Engineer: The target is the Glcg protein.

Target sequence: MENTIKTRALTHKGTMKMLEAAIAEAEKIGQPQCIVIVDASGELLAEVRMSGAKFLSRKSARSKALTASSIGAPTTNIPEAVRPFIASATGGDVTGLPGGLPIISESTLLGGIGVGSGSGNQDIAVAKAALAAIGAETDFA

Starting binder sequence: SDEADENGEGKVSKALAIRIAAKVRAQVNAEYGDEPLKDEIAAELQEVLDGMIEVAEEFHSPRIFKRLANFLLDIVVAHVRARN

Co-folded model of the target and the binder:
Amino acid sequence: MENTIKTRALTHKGTMKMLEAAIAEAEKIGQPQCIVIVDASGELLAEVRMSGAKFLSRKSARSKALTASSIGAPTTNIPEAVRPFIASATGGDVTGLPGGLPIISESTLLGGIGVGSGSGNQDIAVAKAALAAIGAETDFA
Amino acid sequence: SDEADENGEGKVSKALAIRIAAKVRAQVNAEYGDEPLKDEIAAELQEVLDGMIEVAEEFHSPRIFKRLANFLLDIVVAHVRARN
């Protein structure tokens, strides 16, 4: 193996395109959200608190983005039986709540997006709109 | 082999989960062996991993189990440090 590897990363233009699409979907459904996008290492790329979104929705959205990026899967892939235990043990930093999705493009994990806190379905719909805007995967097992 | 299974998409048996968790626990010594809070980190990580092992077959894949276990190590370290 070479001493270095080529990697792919989400650009700020891709990140902004994701945020704009997420905001548009949240406005369409009438639910202001906090939206957090992190890279594959869990570092913040961008976040927005929409006007009218609650402050605590930001912490929830951040935990969802970090969890989804870290496990490379929707946050709901964490089994329901352990969600309260894991949330308690981590102070909510690891979450199985719906609304965290991985950003996967051309089979590469680029990071995670987290949306909070509408209903679980609203959060997922907003996150999927962001993923679709950049042609990332929107359907997960 | 066991290593191929832990990165795969197959079923998560309790035996496989125990092996994955053991590797993550071994990282406490490798990465935090000189940490003054090492024993507290190891103890808290053990409790979380044991809970995951009890429901191992509910995980979608060994890959997800492993990625979550590694993520939890990082978070447990941060939590233990913040408390002390």
């Amino acid at each position: 193996m070479e001493n270095t590897i080529k990697t792919r990363a989400l650009t700020h233009k891709g990140t902004m395109k994701m945020l704009e699409a997420a905001i548009a979907e949240a406005e369409k459904i009438g639910q202001p959200q906090c939206i957090v996008i992190v890279d594959a290492s869990g570092e913040l790329l961008a976040e927005v608190r929409m006007s009218g979104a609650k402050f605590l929705s930001r912490k929830s959205a951040r935990s969802k983005a970090l969890t989804a990026s870290s496990i490379g899967a929707p946050t709901t892939n964490i089994p329901e039986a352990v969600r309260p235990f894991i949330a308690s043990a981590t102070g909510g930093d690891v979450t199985g709540l719906p609304g965290g999705l991985p950003i996967i493009s051309e089979s590469t994990l680029l990071g995670g997006i987290g949306v909070g806190s509408g209903s679980g379905n609203q959060d997922i719909a907003v996150a999927k709109a962001a993923l679709a805007a950049i042609g990332a995967e929107t359907d997960f097992a | 082999s066991d290593e191929a299974d832990e990165n795969g998409e197959g079923k998560v048996s309790k035996a496989l989960a125990i092996r994955i968790a053991a590797k993550v626990r071994a990282q406490v010594n490798a990465e935090y062996g000189d940490e003054p809070l090492k024993d507290e980190i190891a103890a808290e990580l053990q409790e979380v991993l044991d809970g995951m092992i009890e429901v191992a077959e509910e995980f979608h894949s060994p890959r997800i189990f492993k990625r979550l276990a590694n993520f939890l190590l990082d978070i447990v370290v941060a939590h233990v440090r913040a408390r002390n």

Analyst: The structures and binding effects discussed here are model predictions, so experiments might show something different.

Engineer: The first trial mutates the binder with Leu49→Phe in helix 3, His60→Pro in the following loop, and Leu68→Ile and Leu72→Met in helix 4. Is it a tighter or a looser binder than the start?

Analyst: The start, our incumbent, has no reliable placement on the target, so the old residues' contacts are unknown. The variant is predicted to be looser, and it has no reliable placement either.

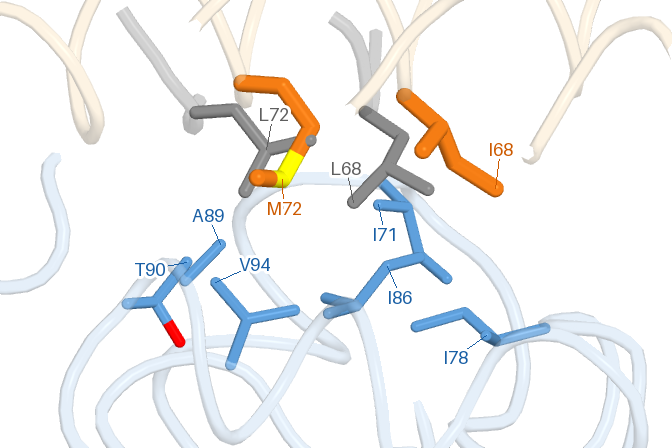
Binder mutations Leu68→Ile and Leu72→Met are shown with target Ile71, Ile78, Ile86 and Val94, with old side chains gray, new ones orange and target residues blue. The close-ups each come from a single predicted structure, whose polar contacts are dashed; the discussion ignores those that don't recur across predictions.

Engineer: Is a variant with Gly51→Ala in helix 3, His60→Leu in the loop, and Arg67→Ser and Phe71→Gln in helix 4 worth pursuing?

Analyst: No, it is predicted to bind worse. Neither design settles convincingly on the target, so contacts cannot explain why.

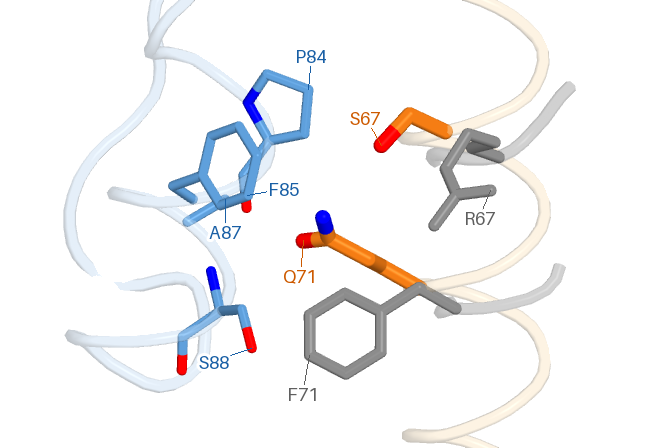
Phe71→Gln and Arg67→Ser appear with target Pro84, Phe85 and Ser88, with the old binder overlaid on the new pose.

Engineer: Take Gly51→Val and Val55→Trp in helix 3, with Leu72→Asn in helix 4. Does that retain, exceed or fall short of the incumbent's binding?

Analyst: It falls short in the prediction. Two side chains grow and another turns polar, but the binding geometry stays uncertain.

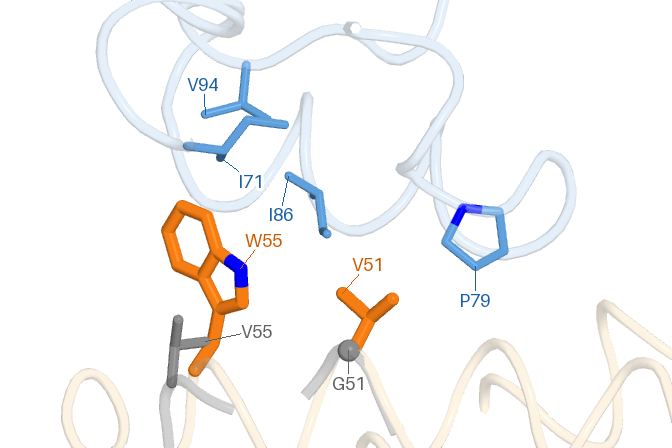
Val55→Trp and Gly51→Val appear with target Ile71, Pro79, Ile86 and Val94, with the old binder overlaid on the new pose.

Engineer: Can Val48→Glu in helix 3, His60→Tyr in the loop, and Phe71→Ala and His79→Met in helix 4 together out-bind the incumbent?

Analyst: No, computed binding is weaker. There is no dependable interface to interpret, and no single mutation can be blamed.

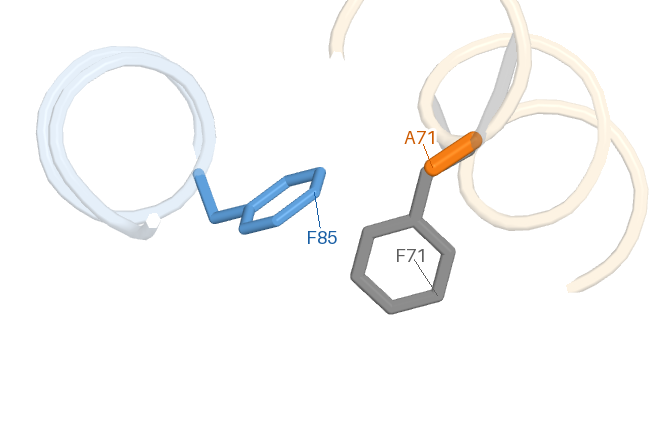
Phe71→Ala appears with target Phe85, with the old binder overlaid on the new pose.

Engineer: Do Glu44→Asn in helix 3, Phe59→Tyr in the loop, and Ile64→Val and Arg67→Ala in helix 4 make a better binder?

Analyst: No, a worse one, as modelled. Two charges disappear, but whether they would face the target is unresolved.

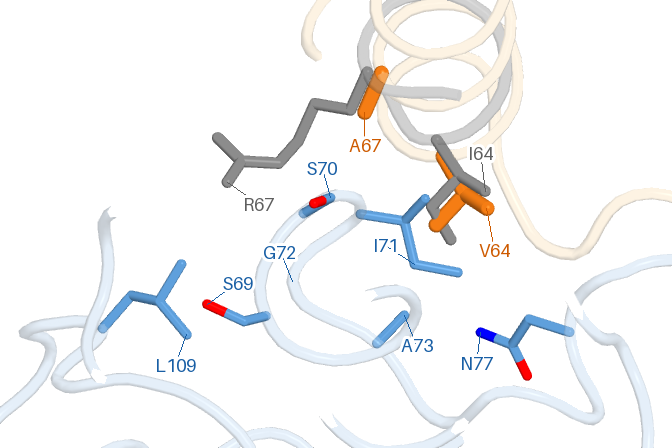
Arg67→Ala and Ile64→Val are shown with target Ser70, Ile71, Ala73 and Asn77.

Engineer: With Phe71→Ala alone in helix 4, is binding tighter or looser?

Analyst: Looser, by prediction. Trimming the ring to a methyl may remove useful hydrophobic surface, though there is no trustworthy pose to confirm that.

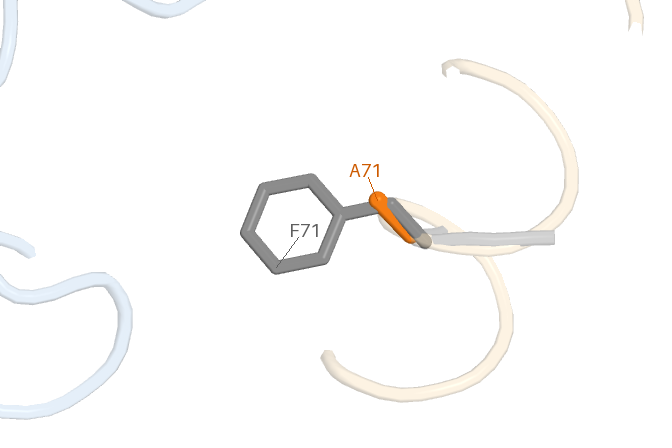
Phe71→Ala is shown with the old binder overlaid on the new pose and no target residue near enough to draw.

Engineer: Is the helix 4 combination Arg67→Leu, Leu68→Pro, Phe71→Tyr and Leu72→Gln worth pursuing?

Analyst: No, it is expected to bind worse. Its contacts are undetermined, but proline lacks the backbone hydrogen-bond donor a helix relies on and may distort this one.

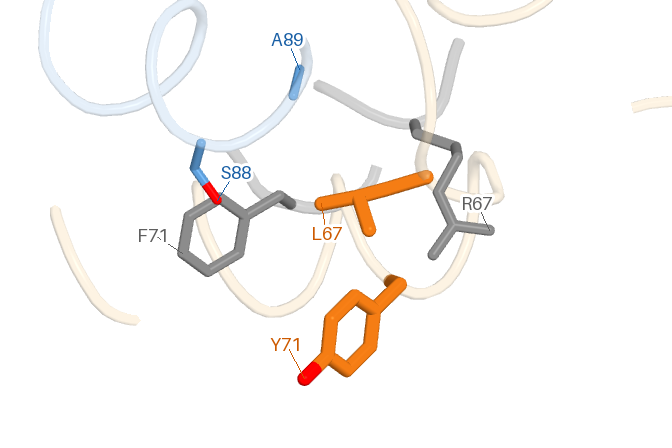
Arg67→Leu and Phe71→Tyr appear with target Ser88 and Ala89, with the old binder overlaid on the new pose.

Engineer: With Val55→Ala and Glu58→Gly in helix 3, plus Arg63→His and Ile64→Leu in helix 4, does binding match, exceed or fall short of the incumbent's?

Analyst: Predicted binding falls short, so the start stays. Glycine could loosen helix 3, but the placement is too uncertain to offer an explanation.

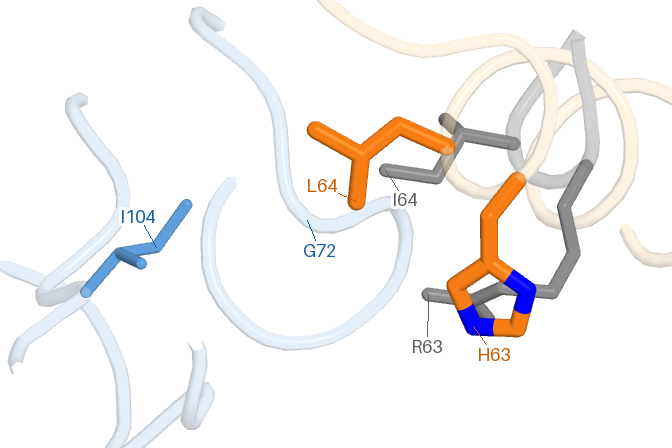
Ile64→Leu and Arg63→His appear with target Gly72 and Ile104, with the old binder overlaid on the new pose.

Engineer: Can a variant with Glu47→Lys in helix 3, and Ile64→Glu and Phe71→Leu in helix 4, out-bind the incumbent?

Analyst: Yes, by a large predicted margin, and all three mutations carry forward. The binder now has a well-defined pose. Its Leu71 rests against target Ser70 and Val94, while its Glu64 touches target Ala73 and hydrogen-bonds to target Asn77. Binder Lys47 makes no lasting contact. Leucine may fit where a rigid ring does not, and glutamate may help set the orientation, but this trial cannot divide the credit.

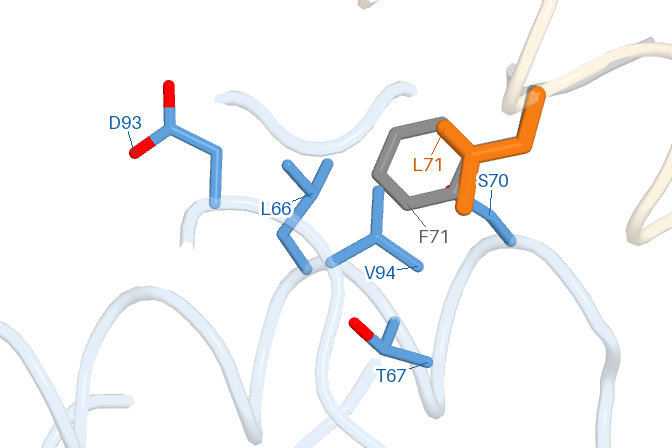
Phe71→Leu is shown with target Leu66, Thr67, Ser70, Asp93 and Val94.

Engineer: Next come Glu64→His, Val76→Ala and His79→Tyr, all in helix 4. What do the old residues touch, and does this make a better binder?

Analyst: Glu64 holds the hydrogen bond to target Asn77, Val76 meets target Ala89, and His79 covers target Ala89 and Thr90. The prediction is a far worse binder, with no clear pose. Disturbing both ends of the helix's contact surface may be too much.

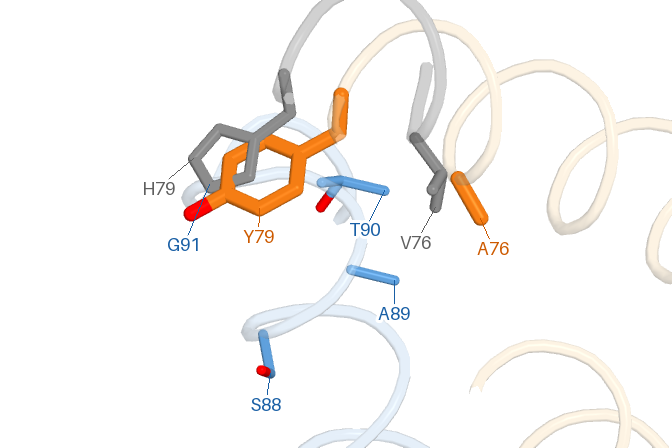
His79→Tyr and Val76→Ala are shown with target Ser88, Ala89, Thr90 and Gly91.

Engineer: Glu64→Ile alone restores the starting residue where glutamate contacts target Ala73 and Asn77. Tighter or looser?

Analyst: Looser in the model, though the pose survives. Isoleucine still touches target Ala73, but its side chain cannot hydrogen-bond, which probably explains the cost. Elsewhere, binder His60 picks up a hydrogen bond to target Asn77, and binder Val48 loses contact with target Phe85. The incumbent keeps Glu64.

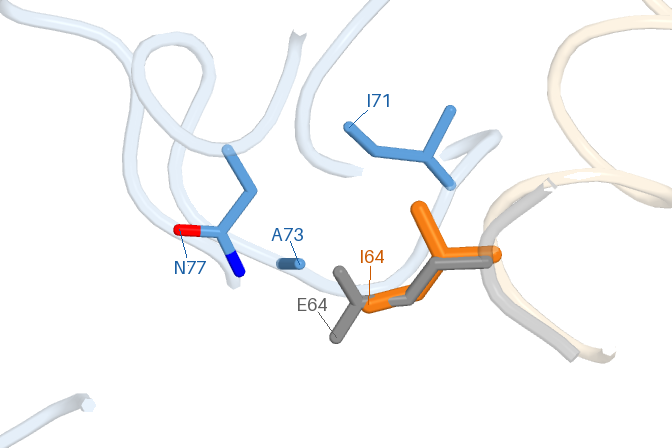
Glu64→Ile is shown with target Ile71, Ala73 and Asn77.

Engineer: Binder Val48, in helix 3, sits against target Phe85 and Ile86. Is Val48→Trp worth pursuing?

Analyst: No, it is predicted to bind far worse, and it can no longer be placed reliably. The patch is hydrophobic, but tryptophan is probably too bulky for the space between the binder and target helices.

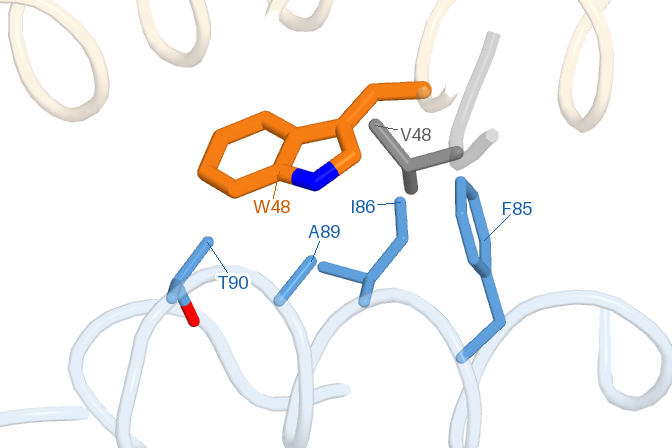
Val48→Trp is shown with target Phe85, Ile86, Ala89 and Thr90.

Engineer: Consider Gly51→Ala, Phe59→Asp, Leu72→Ser and Val76→Thr. Does this variant retain, exceed or fall short of the incumbent's binding?

Analyst: In the incumbent, Gly51 grazes target Val82 and Phe85, and Phe59 lies on target Pro79. Binder Leu72 meets target Ile86 and Val94, and binder Val76 meets target Ala89. Computed binding falls far short, and the pose becomes uncertain. Making three hydrophobic contact residues polar is a plausible cause, though their effects are not separated.

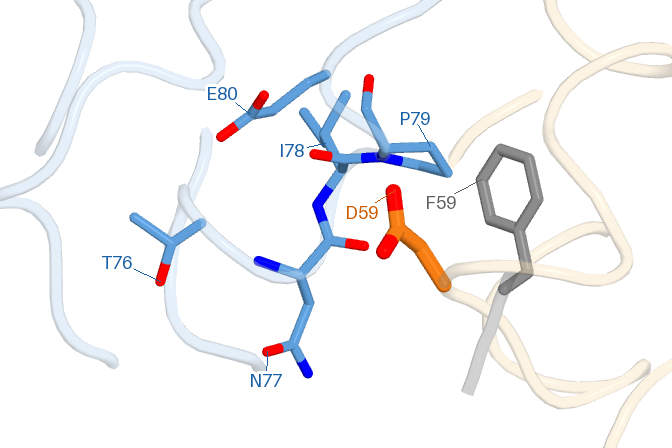
Phe59→Asp appears with target Asn77, Ile78, Pro79 and Glu80, with the variant overlaid on the earlier design's pose.

Engineer: Glu64→Phe replaces the binder's partner for target Ala73 and Asn77. Can it out-bind the incumbent?

Analyst: No, it is predicted to fall far short, without a settled pose. Isoleucine also gives up the hydrogen bond and costs less, so the ring's size or shape probably adds a penalty.

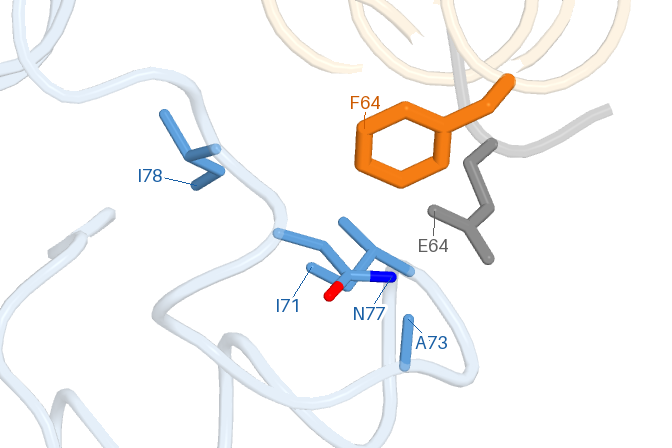
Glu64→Phe is shown with target Ile71, Ala73, Asn77 and Ile78.

Engineer: Do Val48→Trp and Met52→Leu in helix 3, with Leu68→Val and Leu71→Gln in helix 4, make a better binder?

Analyst: Beforehand, Val48 contacts target Phe85 and Ile86, while Met52 only brushes target Val82. Binder Leu68 nestles against target Ile71 and Ile78, and binder Leu71 against target Ser70 and Val94. The variant is modelled as far worse, with no dependable interface. Val48→Trp does comparable damage alone, so this says little about the other three.

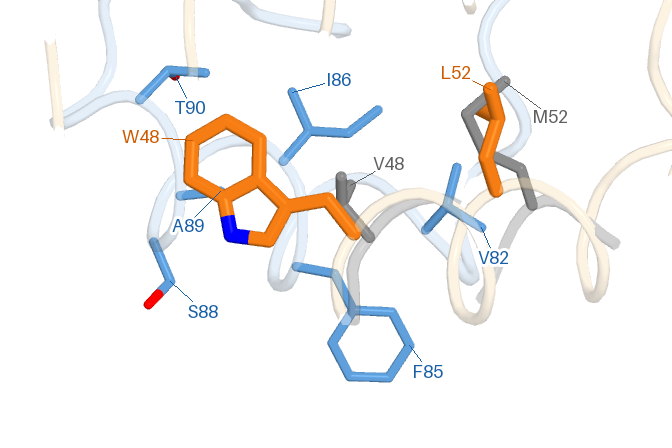
Val48→Trp and Met52→Leu appear with target Val82, Phe85, Ile86 and Ala89, with the variant overlaid on the earlier design's pose.

Engineer: Now take Gly51→Ala alone, where glycine scarcely reaches target Val82 and Phe85. Tighter or looser?

Analyst: Predicted to be tighter, and it becomes the incumbent. Ala51 presses against target Phe85, binder Met52 makes fuller contact with target Val82, and binder Leu68 reaches target Ile86. The methyl likely fills a small gap and may steady helix 3. The earlier losing combinations containing this mutation show how companions can hide a useful change.

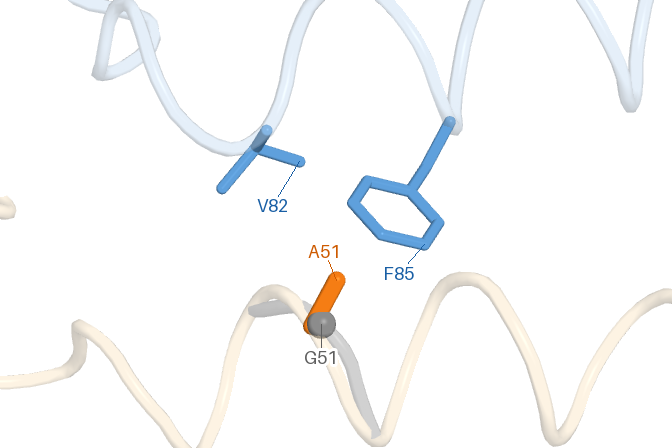
Gly51→Ala is shown with target Val82 and Phe85.

Engineer: Is a variant with Val55→His in helix 3, His60→Pro in the loop, and Glu64→Ile and Ile75→Arg in helix 4 worth pursuing?

Analyst: In the incumbent, Val55 touches target Pro79, His60 touches target Asn77, Glu64 engages target Ala73 and Asn77, and Ile75 lies against target Thr90 and Val94. Yes, the variant is predicted to bind better, and all four mutations are kept.

Binder Arg75 preserves isoleucine's contacts and adds a salt bridge to target Asp93. Binder His55 meets target Ala81 and Val82, Pro60 stays against target Asn77, and Ile64 retains only target Ala73. Elsewhere, binder Val48, Phe59 and His79 gain target Ala89, Val82 and Gly91 respectively, while binder Met52 and Leu68 lose their recent gains.

Arginine plausibly helps because its long stem can pack while its tip pairs with the acid, but no trial isolates it. Since Glu64→Ile is unfavorable alone, its companions may offset or remove that cost.

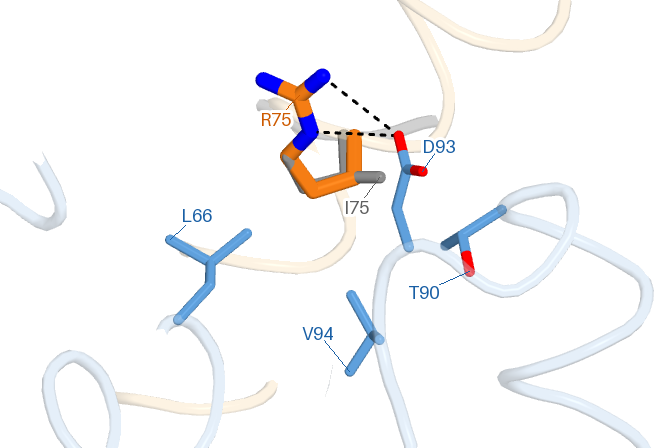
Ile75→Arg is shown with target Leu66, Thr90, Asp93 and Val94.

Engineer: Which design is best overall?

Analyst: This incumbent, which has a confidently modelled interface and is predicted to bind far better than the start. It carries Glu47→Lys, Gly51→Ala, Val55→His, His60→Pro, Phe71→Leu and Ile75→Arg, with position 64 back at isoleucine.

Final sequence: SDEADENGEGKVSKALAIRIAAKVRAQVNAEYGDEPLKDEIAAELQKVLDAMIEHAEEFPSPRIFKRLANLLLDRVVAHVRARN

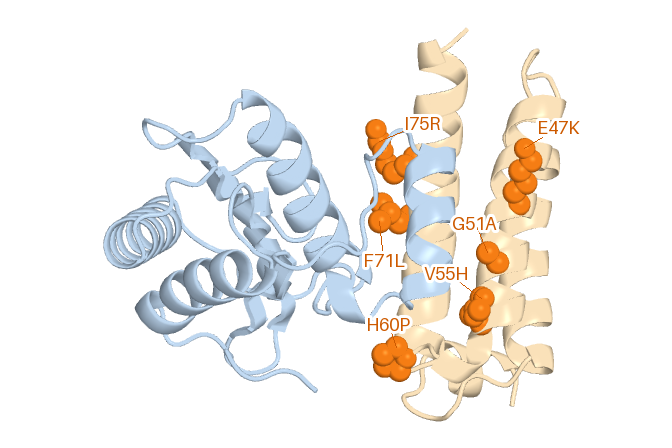
The whole final complex is shown with the target pale blue, the binder pale orange and side chains that differ from the start as orange spheres.

Engineer: What does this target want from a binder?

Analyst: The predictions favor a mostly hydrophobic face with closely matched side-chain sizes. On binder helix 3, that means compact residues against target Phe85: valine over tryptophan at 48, and alanine over glycine at 51. Binder His55, Glu58, Phe59 and Pro60 then cover target Asn77, Pro79, Ala81 and Val82.

On helix 4, binder Leu68, Leu71 and Leu72 supply aliphatic packing against target Ser70, Ile71, Ile78, Ile86 and Val94, while binder Val76 and His79 cover the area around target Ala89. Polar groups appear useful where they have a partner, as binder Arg75 does in target Asp93, although support for both Arg75 and Leu71 comes from combined mutations. At binder position 64, hydrogen-bonding glutamate is favored in direct comparison, and isoleucine is workable.

The predictions argue against large aromatics at binder positions 48 and 64 and, less certainly, against making the hydrophobic contacts at 59, 72 and 76 polar.